# Mutating a nanobody against a bacterial carrier domain

The target is a bacterial carrier domain-containing protein.

Target sequence: MGHAGRVRATFLDLVQTSDAAPPPDPFVRDIVDILRRVSRLPIEPTLDSELLADLGFDSLQVLELVGEIEDHFKITVPPNDLARVRTVAQVAAEVRALVATPERRA

Starting nanobody, numbered sequentially along the chain: QVQLVESGGGSVQAGGSLRLSCAASGRTSSIVATAWFRQAPGKERENVAVIVSSNGRTYYAESVKGRFTISRDNAKNTVYLQMNSLKPEDTAVYYCAAMDPDNNGFFFFGMFAYWGQGTQVTVSS

The two are predicted to dock like this:
Amino acid sequence: MGHAGRVRATFLDLVQTSDAAPPPDPFVRDIVDILRRVSRLPIEPTLDSELLADLGFDSLQVLELVGEIEDHFKITVPPNDLARVRTVAQVAAEVRALVATPERRA
Amino acid sequence: QVQLVESGGGSVQAGGSLRLSCAASGRTSSIVATAWFRQAPGKERENVAVIVSSNGRTYYAESVKGRFTISRDNAKNTVYLQMNSLKPEDTAVYYCAAMDPDNNGFFFFGMFAYWGQGTQVTVSS
């Protein structure tokens, strides 16, 4: 039964996002910084933020973002890899995969 | 608005070269990027290369990197795809496409609002 009925269990439910907050991810931190530099608007990106729908990027800004990512991470980004990427988390996952692949380094 | 016309397709033996051209007309100042896509029979359309209008930055699919070169002649509003060391796997219909910043498509591919009719490239072994 554990600590059934404890108010502390209820508080843990309320703070679950902080304890289960996304792990520190250097790619997410750097990508968020790049997003802020490219954006024409003040934005507060989160892992679930969609570049177009939530952050208001247009097609030129998407291209600028990709270029900044290549320069920062020293990689080449195949455009087909981005066809299904929508969110900050998905961008970070793709960048991590490219950095781990020697053929993709610039 | 913007019209794209491809040329330069044809048949070539493996190891050969072809150069595709994409001539743009109309409101060409609105184009922020031009790309080549291809579609082989029974396969999904894929990006081959992209060139950004403002700074000339290029992007390539991994399968063509080092063999294909995209370039632009701004005076002629024409984008080229130089295809070297061609392989049978490069056989496809090649499409020129232009990106408009106002297009509300799906990320990246959906941002290409204008498309040519395509030109066939056939590479025999």

All structures and binding outcomes here are computed predictions, and none has experimental backing.

## The surface around target P79

The first round makes F108→Y in the binder's CDR3, where the phenylalanine rests against target P79. The prediction suggests far poorer binding, and no reliable bound arrangement emerges. The mutation adds only a hydroxyl at the ring tip, so my inference is that this group finds neither room nor a hydrogen-bond partner. The starting design stays.

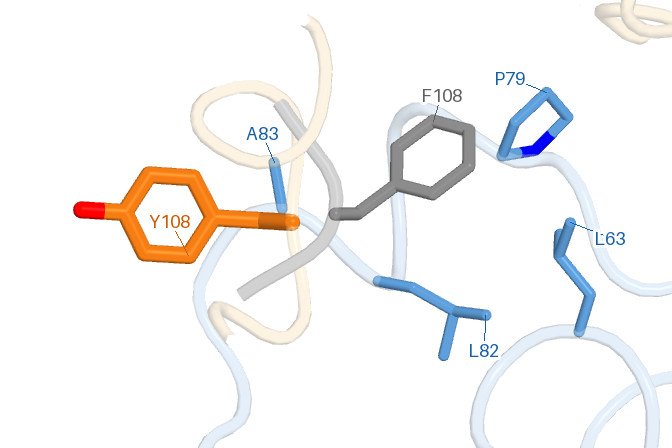
Binder F108→Y near target L63, P79, L82 and A83, with the old side chain gray, the new one orange and target residues blue. These views use one predicted model apiece and draw its polar contacts as dashes; the text follows the consensus of the predictions, so the two can differ.

Next comes Y59→L in CDR2, where the tyrosine lies across target V66, E70 and P79. Introducing leucine raises the predicted affinity, and this becomes the best design so far. L59 keeps V66 and P79 and lets go of E70. Binder V32 gains contact with target L63, while binder V50 eases off P79 and binder E62 stops packing against target R104. A compact aliphatic side chain probably suits this nonpolar patch, outweighing a new approach between the like charges of binder K65 and R104.

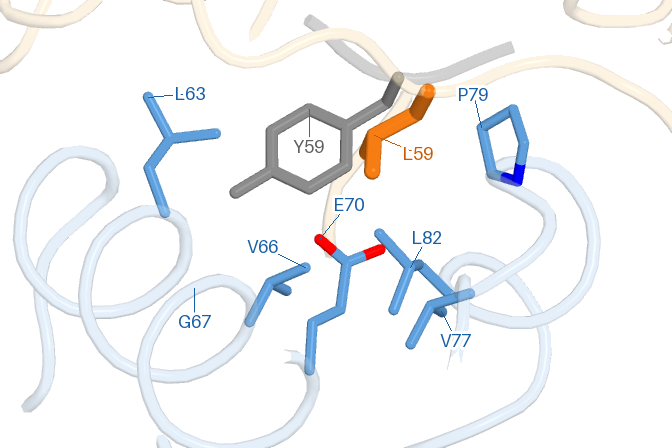
Binder Y59→L with target L63, V66, G67, E70, V77, P79 and L82.

## Along the CDR3 loop

P101→A changes a CDR3 proline that only grazes target D58 and S59. Here the mutation lowers predicted binding, and the proline is kept. Alanine still brushes S59, and binder N103 gains a backbone hydrogen bond to that serine, but binder F107 loses target L51, V62 and L82. Proline restricts the backbone, so it may be holding the loop in a shape that seats F107.

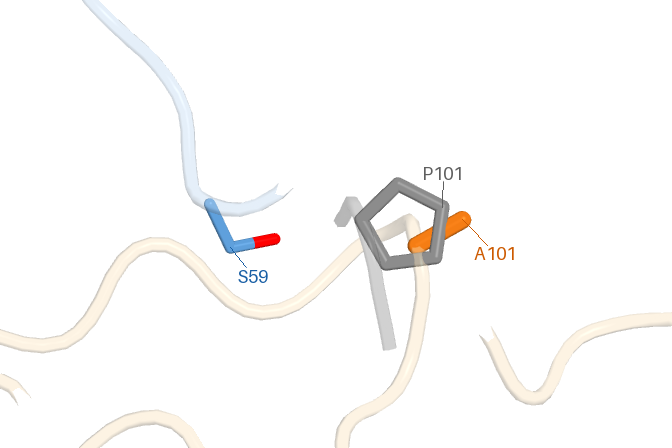
Binder P101→A beside target S59.

F107→W enlarges that CDR3 ring, which sits among target L51, L52, V62, L82 and V85. Applied to the best design so far, it yields a looser binder in the prediction and is dropped. Tryptophan retains those neighbors, adds target A83 and R86, and hydrogen-bonds to the backbone of L82 and V85, while binder V32 comes off target L63. The local contacts do not explain the loss, though the larger ring may disturb the fit elsewhere.

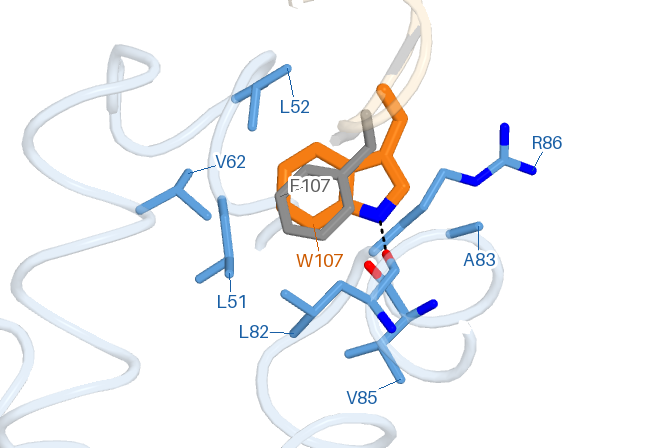
Binder F107→W among target L51, L52, V62, L82, A83, V85 and R86.

The next round tries F108→T, with the phenylalanine now lying against target P79 and L82. The binder carrying threonine is predicted to fall far short of the best design so far, with no convincing docked structure. A short, partly polar side chain presumably cannot cover the hydrophobic surface that the ring did. F108 stays.

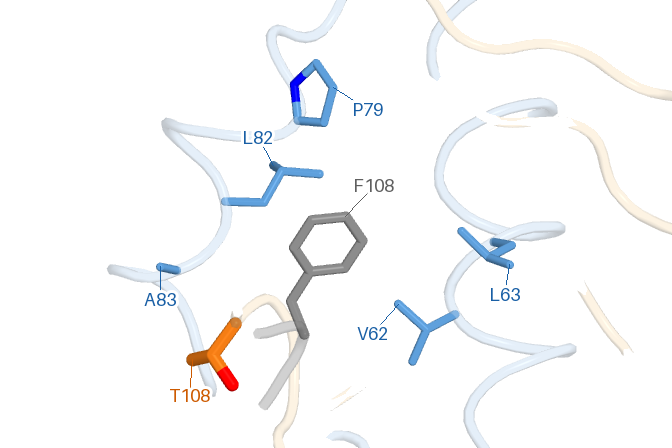
Binder F108→T with target V62, L63, P79, L82 and A83.

D100→S alters a CDR3 residue whose backbone hydrogen-bonds to target S59. If this mutation is made, binding is expected to be comparable, and it is not carried forward. Serine makes the same bond, which needs no particular side chain, so the carboxylate seems dispensable. Binder D102 and N103 pick up hydrogen bonds to target S59 and F57 respectively, and binder V50 settles against target P79, without a clear net benefit.

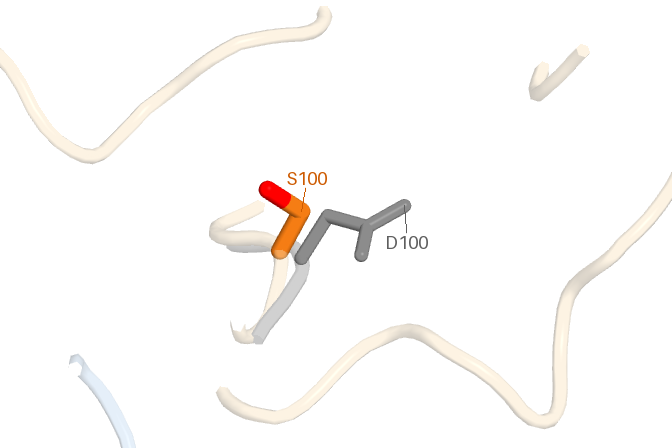
Binder D100→S, with no target residue near enough to be drawn.

M111→A shortens a CDR3 side chain that reaches target L52, S59 and V62. Modelling it suggests far poorer binding, so methionine is retained. Alanine only skims S59, and the whole nanobody shifts on the target. In CDR2, binder R57 loses its salt bridge to target E70 and binder L59 leaves target P79. Methionine's long, flexible chain probably fills a space that helps fix the binding orientation.

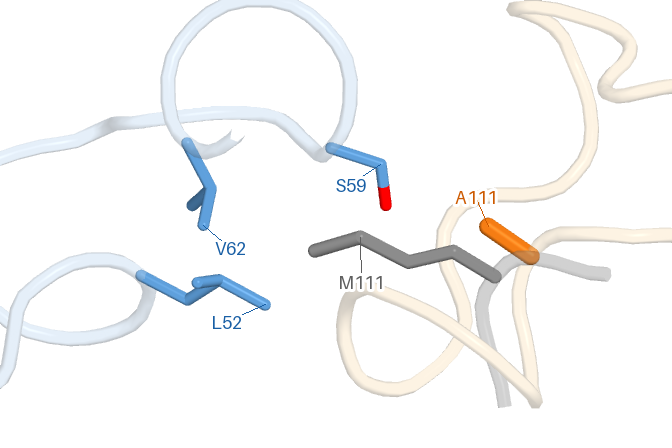
Binder M111→A facing target L52, S59 and V62.

F109→L replaces the CDR3 ring that leans on target N80 and A83. Introducing leucine lowers the predicted affinity, and F109 is kept. L109 makes no lasting contact with the target. Binder F107 also loses target L51 and V85, and binder V32 loses target L63. Hydrophobicity alone is apparently insufficient here, and the ring may supply both reach and support for its neighbors.

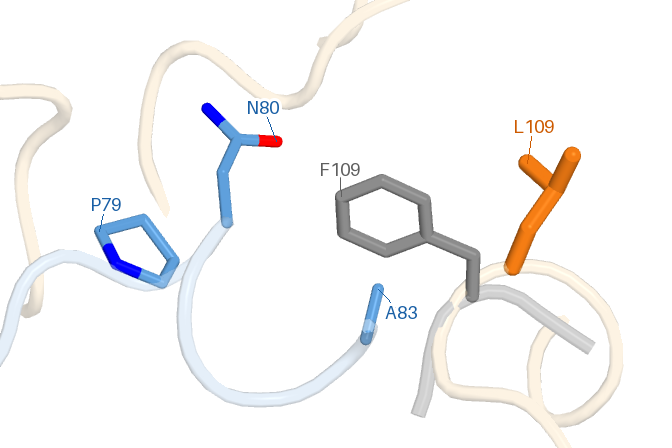
Binder F109→L near target P79, N80 and A83.

## The target helix that carries L63

V52→E places an acid in CDR2, where the valine touches target L63. Here predicted binding drops sharply, and the mutation is discarded. Glutamate still lies against L63, but binder V32 no longer does. The likely cost is pressing a carboxylate, which prefers water, against a leucine with a longer side chain than the spot accommodates.

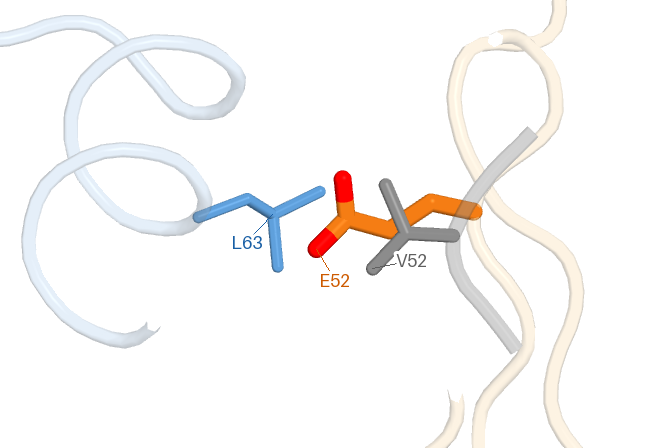
Binder V52→E against target L63.

V50→L lengthens a CDR2 residue that has only a glancing contact with target P79. It yields a binder predicted to be about equivalent to the best design so far, so valine stays. Leucine trades that contact for an equally faint one with target L63. Neither side chain engages the target much, which probably explains the tolerance.

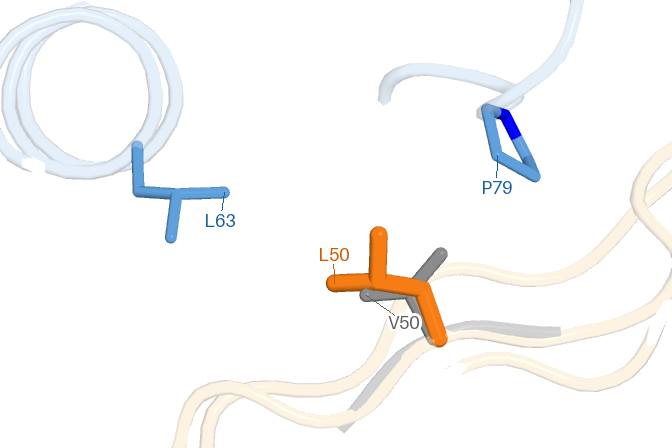
Binder V50→L with target L63 and P79.

M99→Y changes a methionine near the start of CDR3 that lies over target S59 and L63. The tyrosine variant is predicted to bind much less well than the best design so far, and no trustworthy complex is obtained. Methionine can bend to follow a helix surface, whereas a rigid ring with a polar tip may simply not fit. M99 is kept.

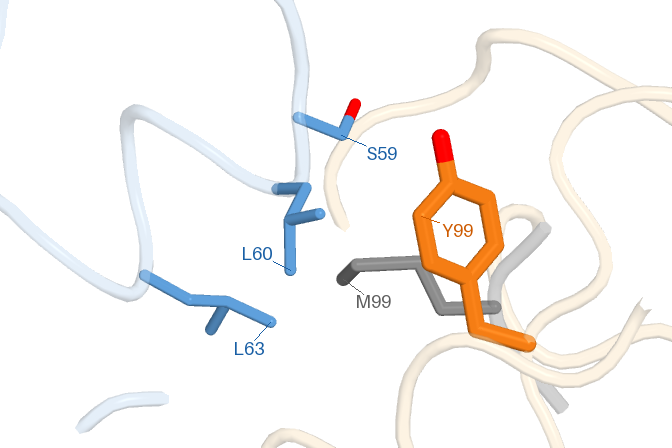
Binder M99→Y near target S59, L60 and L63.

L59→R returns to the CDR2 leucine that covers target V66 and P79. With this mutation, binding is expected to be far poorer, and the model finds no dependable placement for the nanobody. Target E70 might look like a partner for arginine, but binder R57 already pairs with it. Since leucine also does better than tyrosine, I read this as a site for a modest, nonpolar side chain. L59 stays.

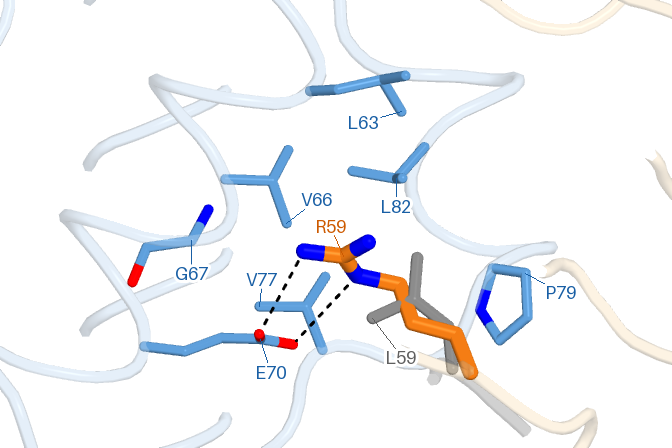
Binder L59→R with target L63, V66, G67, E70, V77, P79 and L82.

## The hydrophobic face from target L52 to L82

F108→N puts a small amide in place of the CDR3 ring on target P79 and L82. The calculation suggests far poorer binding, and the mutation is set aside. Asparagine makes only fleeting contact with target A83 and R86. Binder F106 moves onto target L52, while binder F107 loses target L51 and V85 and binder V32 loses target L63. As with threonine, the missing nonpolar bulk is the likely problem, and the loop seems to rearrange without it.

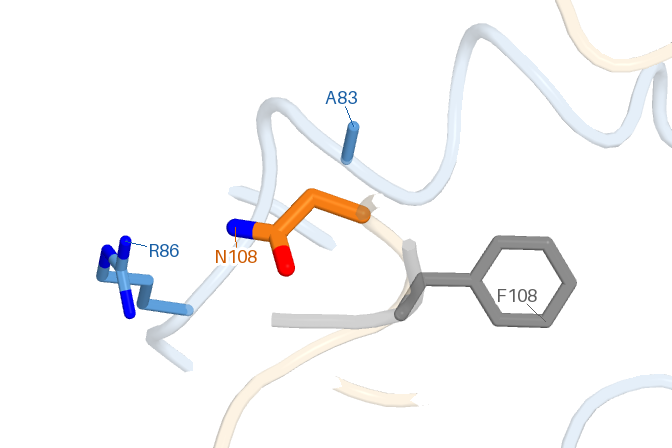
Binder F108→N near target A83 and R86, with the old binder laid onto the new pose.

V52→I adds one carbon to the CDR2 valine on target L63. Introducing it lowers the predicted affinity, though less severely than glutamate, and valine remains. Isoleucine keeps L63, and binder E62 regains packing against target R104. However, binder V32 leaves L63 and binder F107 leaves target L51 and V85. Both replacements at 52 displace V32, which suggests that space is tight and that charge adds a further penalty.

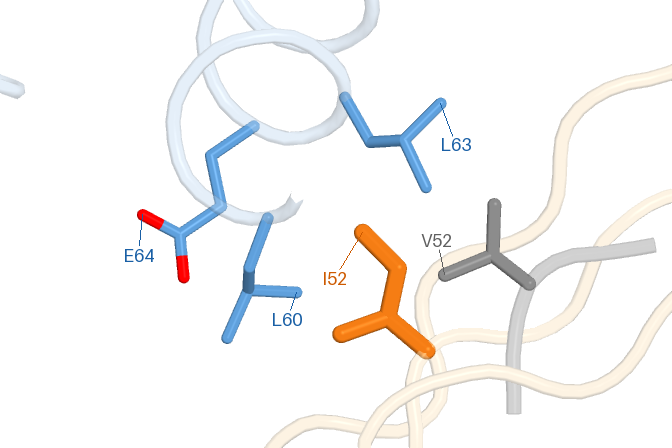
Binder V52→I beside target L60, L63 and E64.

F106→E changes a CDR3 phenylalanine that has no consistent contact with the target. Here predicted binding rises, and this becomes the best design so far. Glutamate just brushes target L52, while binder F108 gains target V62 and binder M111 gives up L52. The glutamate's own contact is too faint to explain the gain. Possibly a water-friendly side chain in place of an unused ring lets the loop settle better.

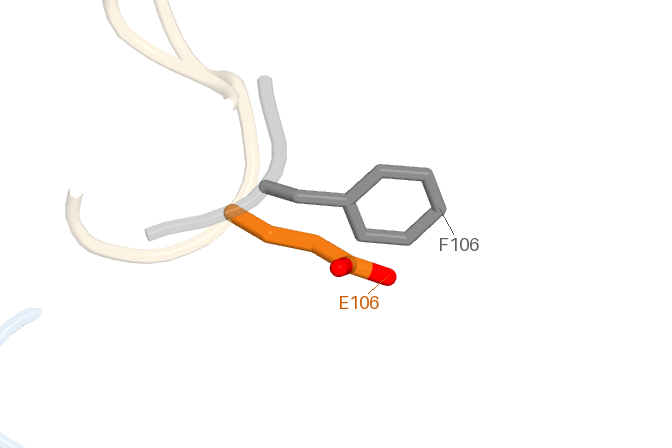
Binder F106→E, with no target residue within drawing range.

F108→W is made on that new background, where the phenylalanine meets target V62, L63 and L82. It yields a tighter predicted binder and is carried forward. Tryptophan keeps those contacts and adds a hydrogen bond to the backbone of target P79, although binder F109 comes away from P79 and N80. The indole probably offers what threonine and asparagine lack, a broad nonpolar face, and its NH finds a partner where the tyrosine hydroxyl may not. Tyrosine was tried on the starting design, however, so that comparison is imperfect.

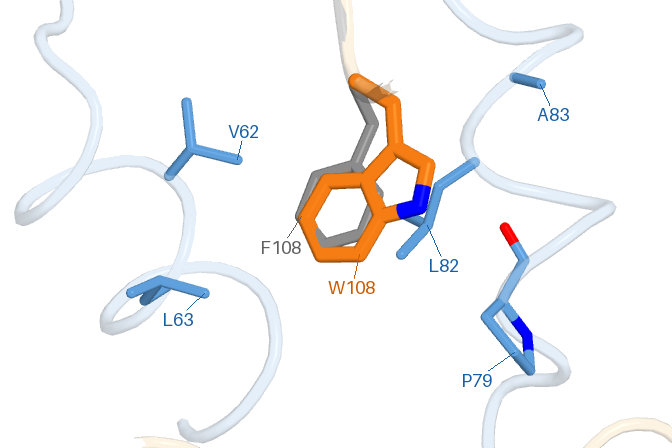
Binder F108→W with target V62, L63, P79, L82 and A83.

M111→T replaces the CDR3 methionine, which now touches target S59 and V62. The binder carrying threonine is predicted to lag far behind the best design so far, and methionine stays. T111 holds no stable contact with the target, and binder F107 loses target L51, L52 and V62. Together with alanine, this suggests that a short side chain here can neither reach the target nor brace the surrounding interface.

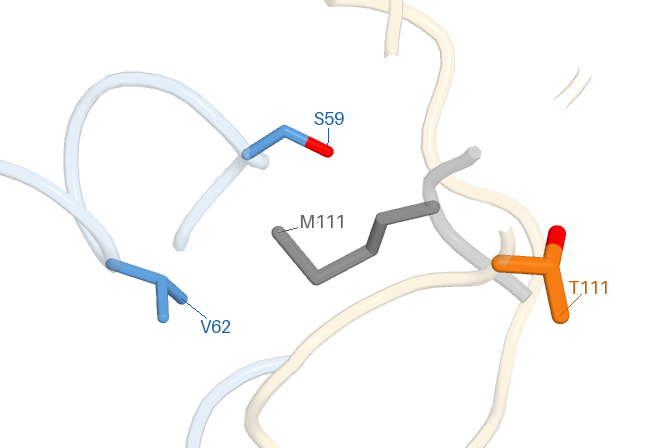
Binder M111→T facing target S59 and V62.

## The whole interface

The best design overall carries Y59→L/F106→E/F108→W. It is predicted to bind far better than the starting nanobody, and its interface is modelled with confidence.

Final sequence: QVQLVESGGGSVQAGGSLRLSCAASGRTSSIVATAWFRQAPGKERENVAVIVSSNGRTLYAESVKGRFTISRDNAKNTVYLQMNSLKPEDTAVYYCAAMDPDNNGEFWFGMFAYWGQGTQVTVSS

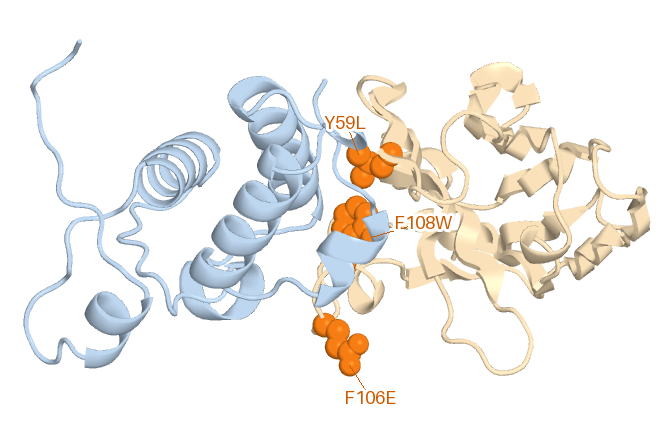
The final complex, with the target pale blue, the binder pale orange and the side chains of Y59→L/F106→E/F108→W as orange spheres.

The predictions favor a hydrophobic core supplied by CDR3. Binder 107 does better as phenylalanine than tryptophan among target L51, L52, V62, L82 and V85. Binder 108 does best as tryptophan, covering target V62, L63 and L82 while bonding to the P79 backbone. Phenylalanine is preferred at binder 109, beside target A83, and long, flexible methionines at binder 99 and 111, around target S59. Proline at binder 101 and glutamate at 106 are also favored, perhaps through loop shape.

In CDR2, the models prefer compact aliphatic side chains, with binder V52 on target L63 and binder L59 on target V66 and P79. Polar contacts surround this core. Binder R57 pairs with target E70 and D71, binder E62 with target R104, and binder E46 and N47 with target N80, though none of these was mutated. Binder 50 and 100 tolerate the conservative changes tried.

The predictions argue against charge at binder 52 or 59, short side chains at 108 or 111, tyrosine at 99 or 108, and extra bulk at 52 or 107. They favor side chains that fit their own patch while leaving their neighbors seated, even over ones that touch more of the target.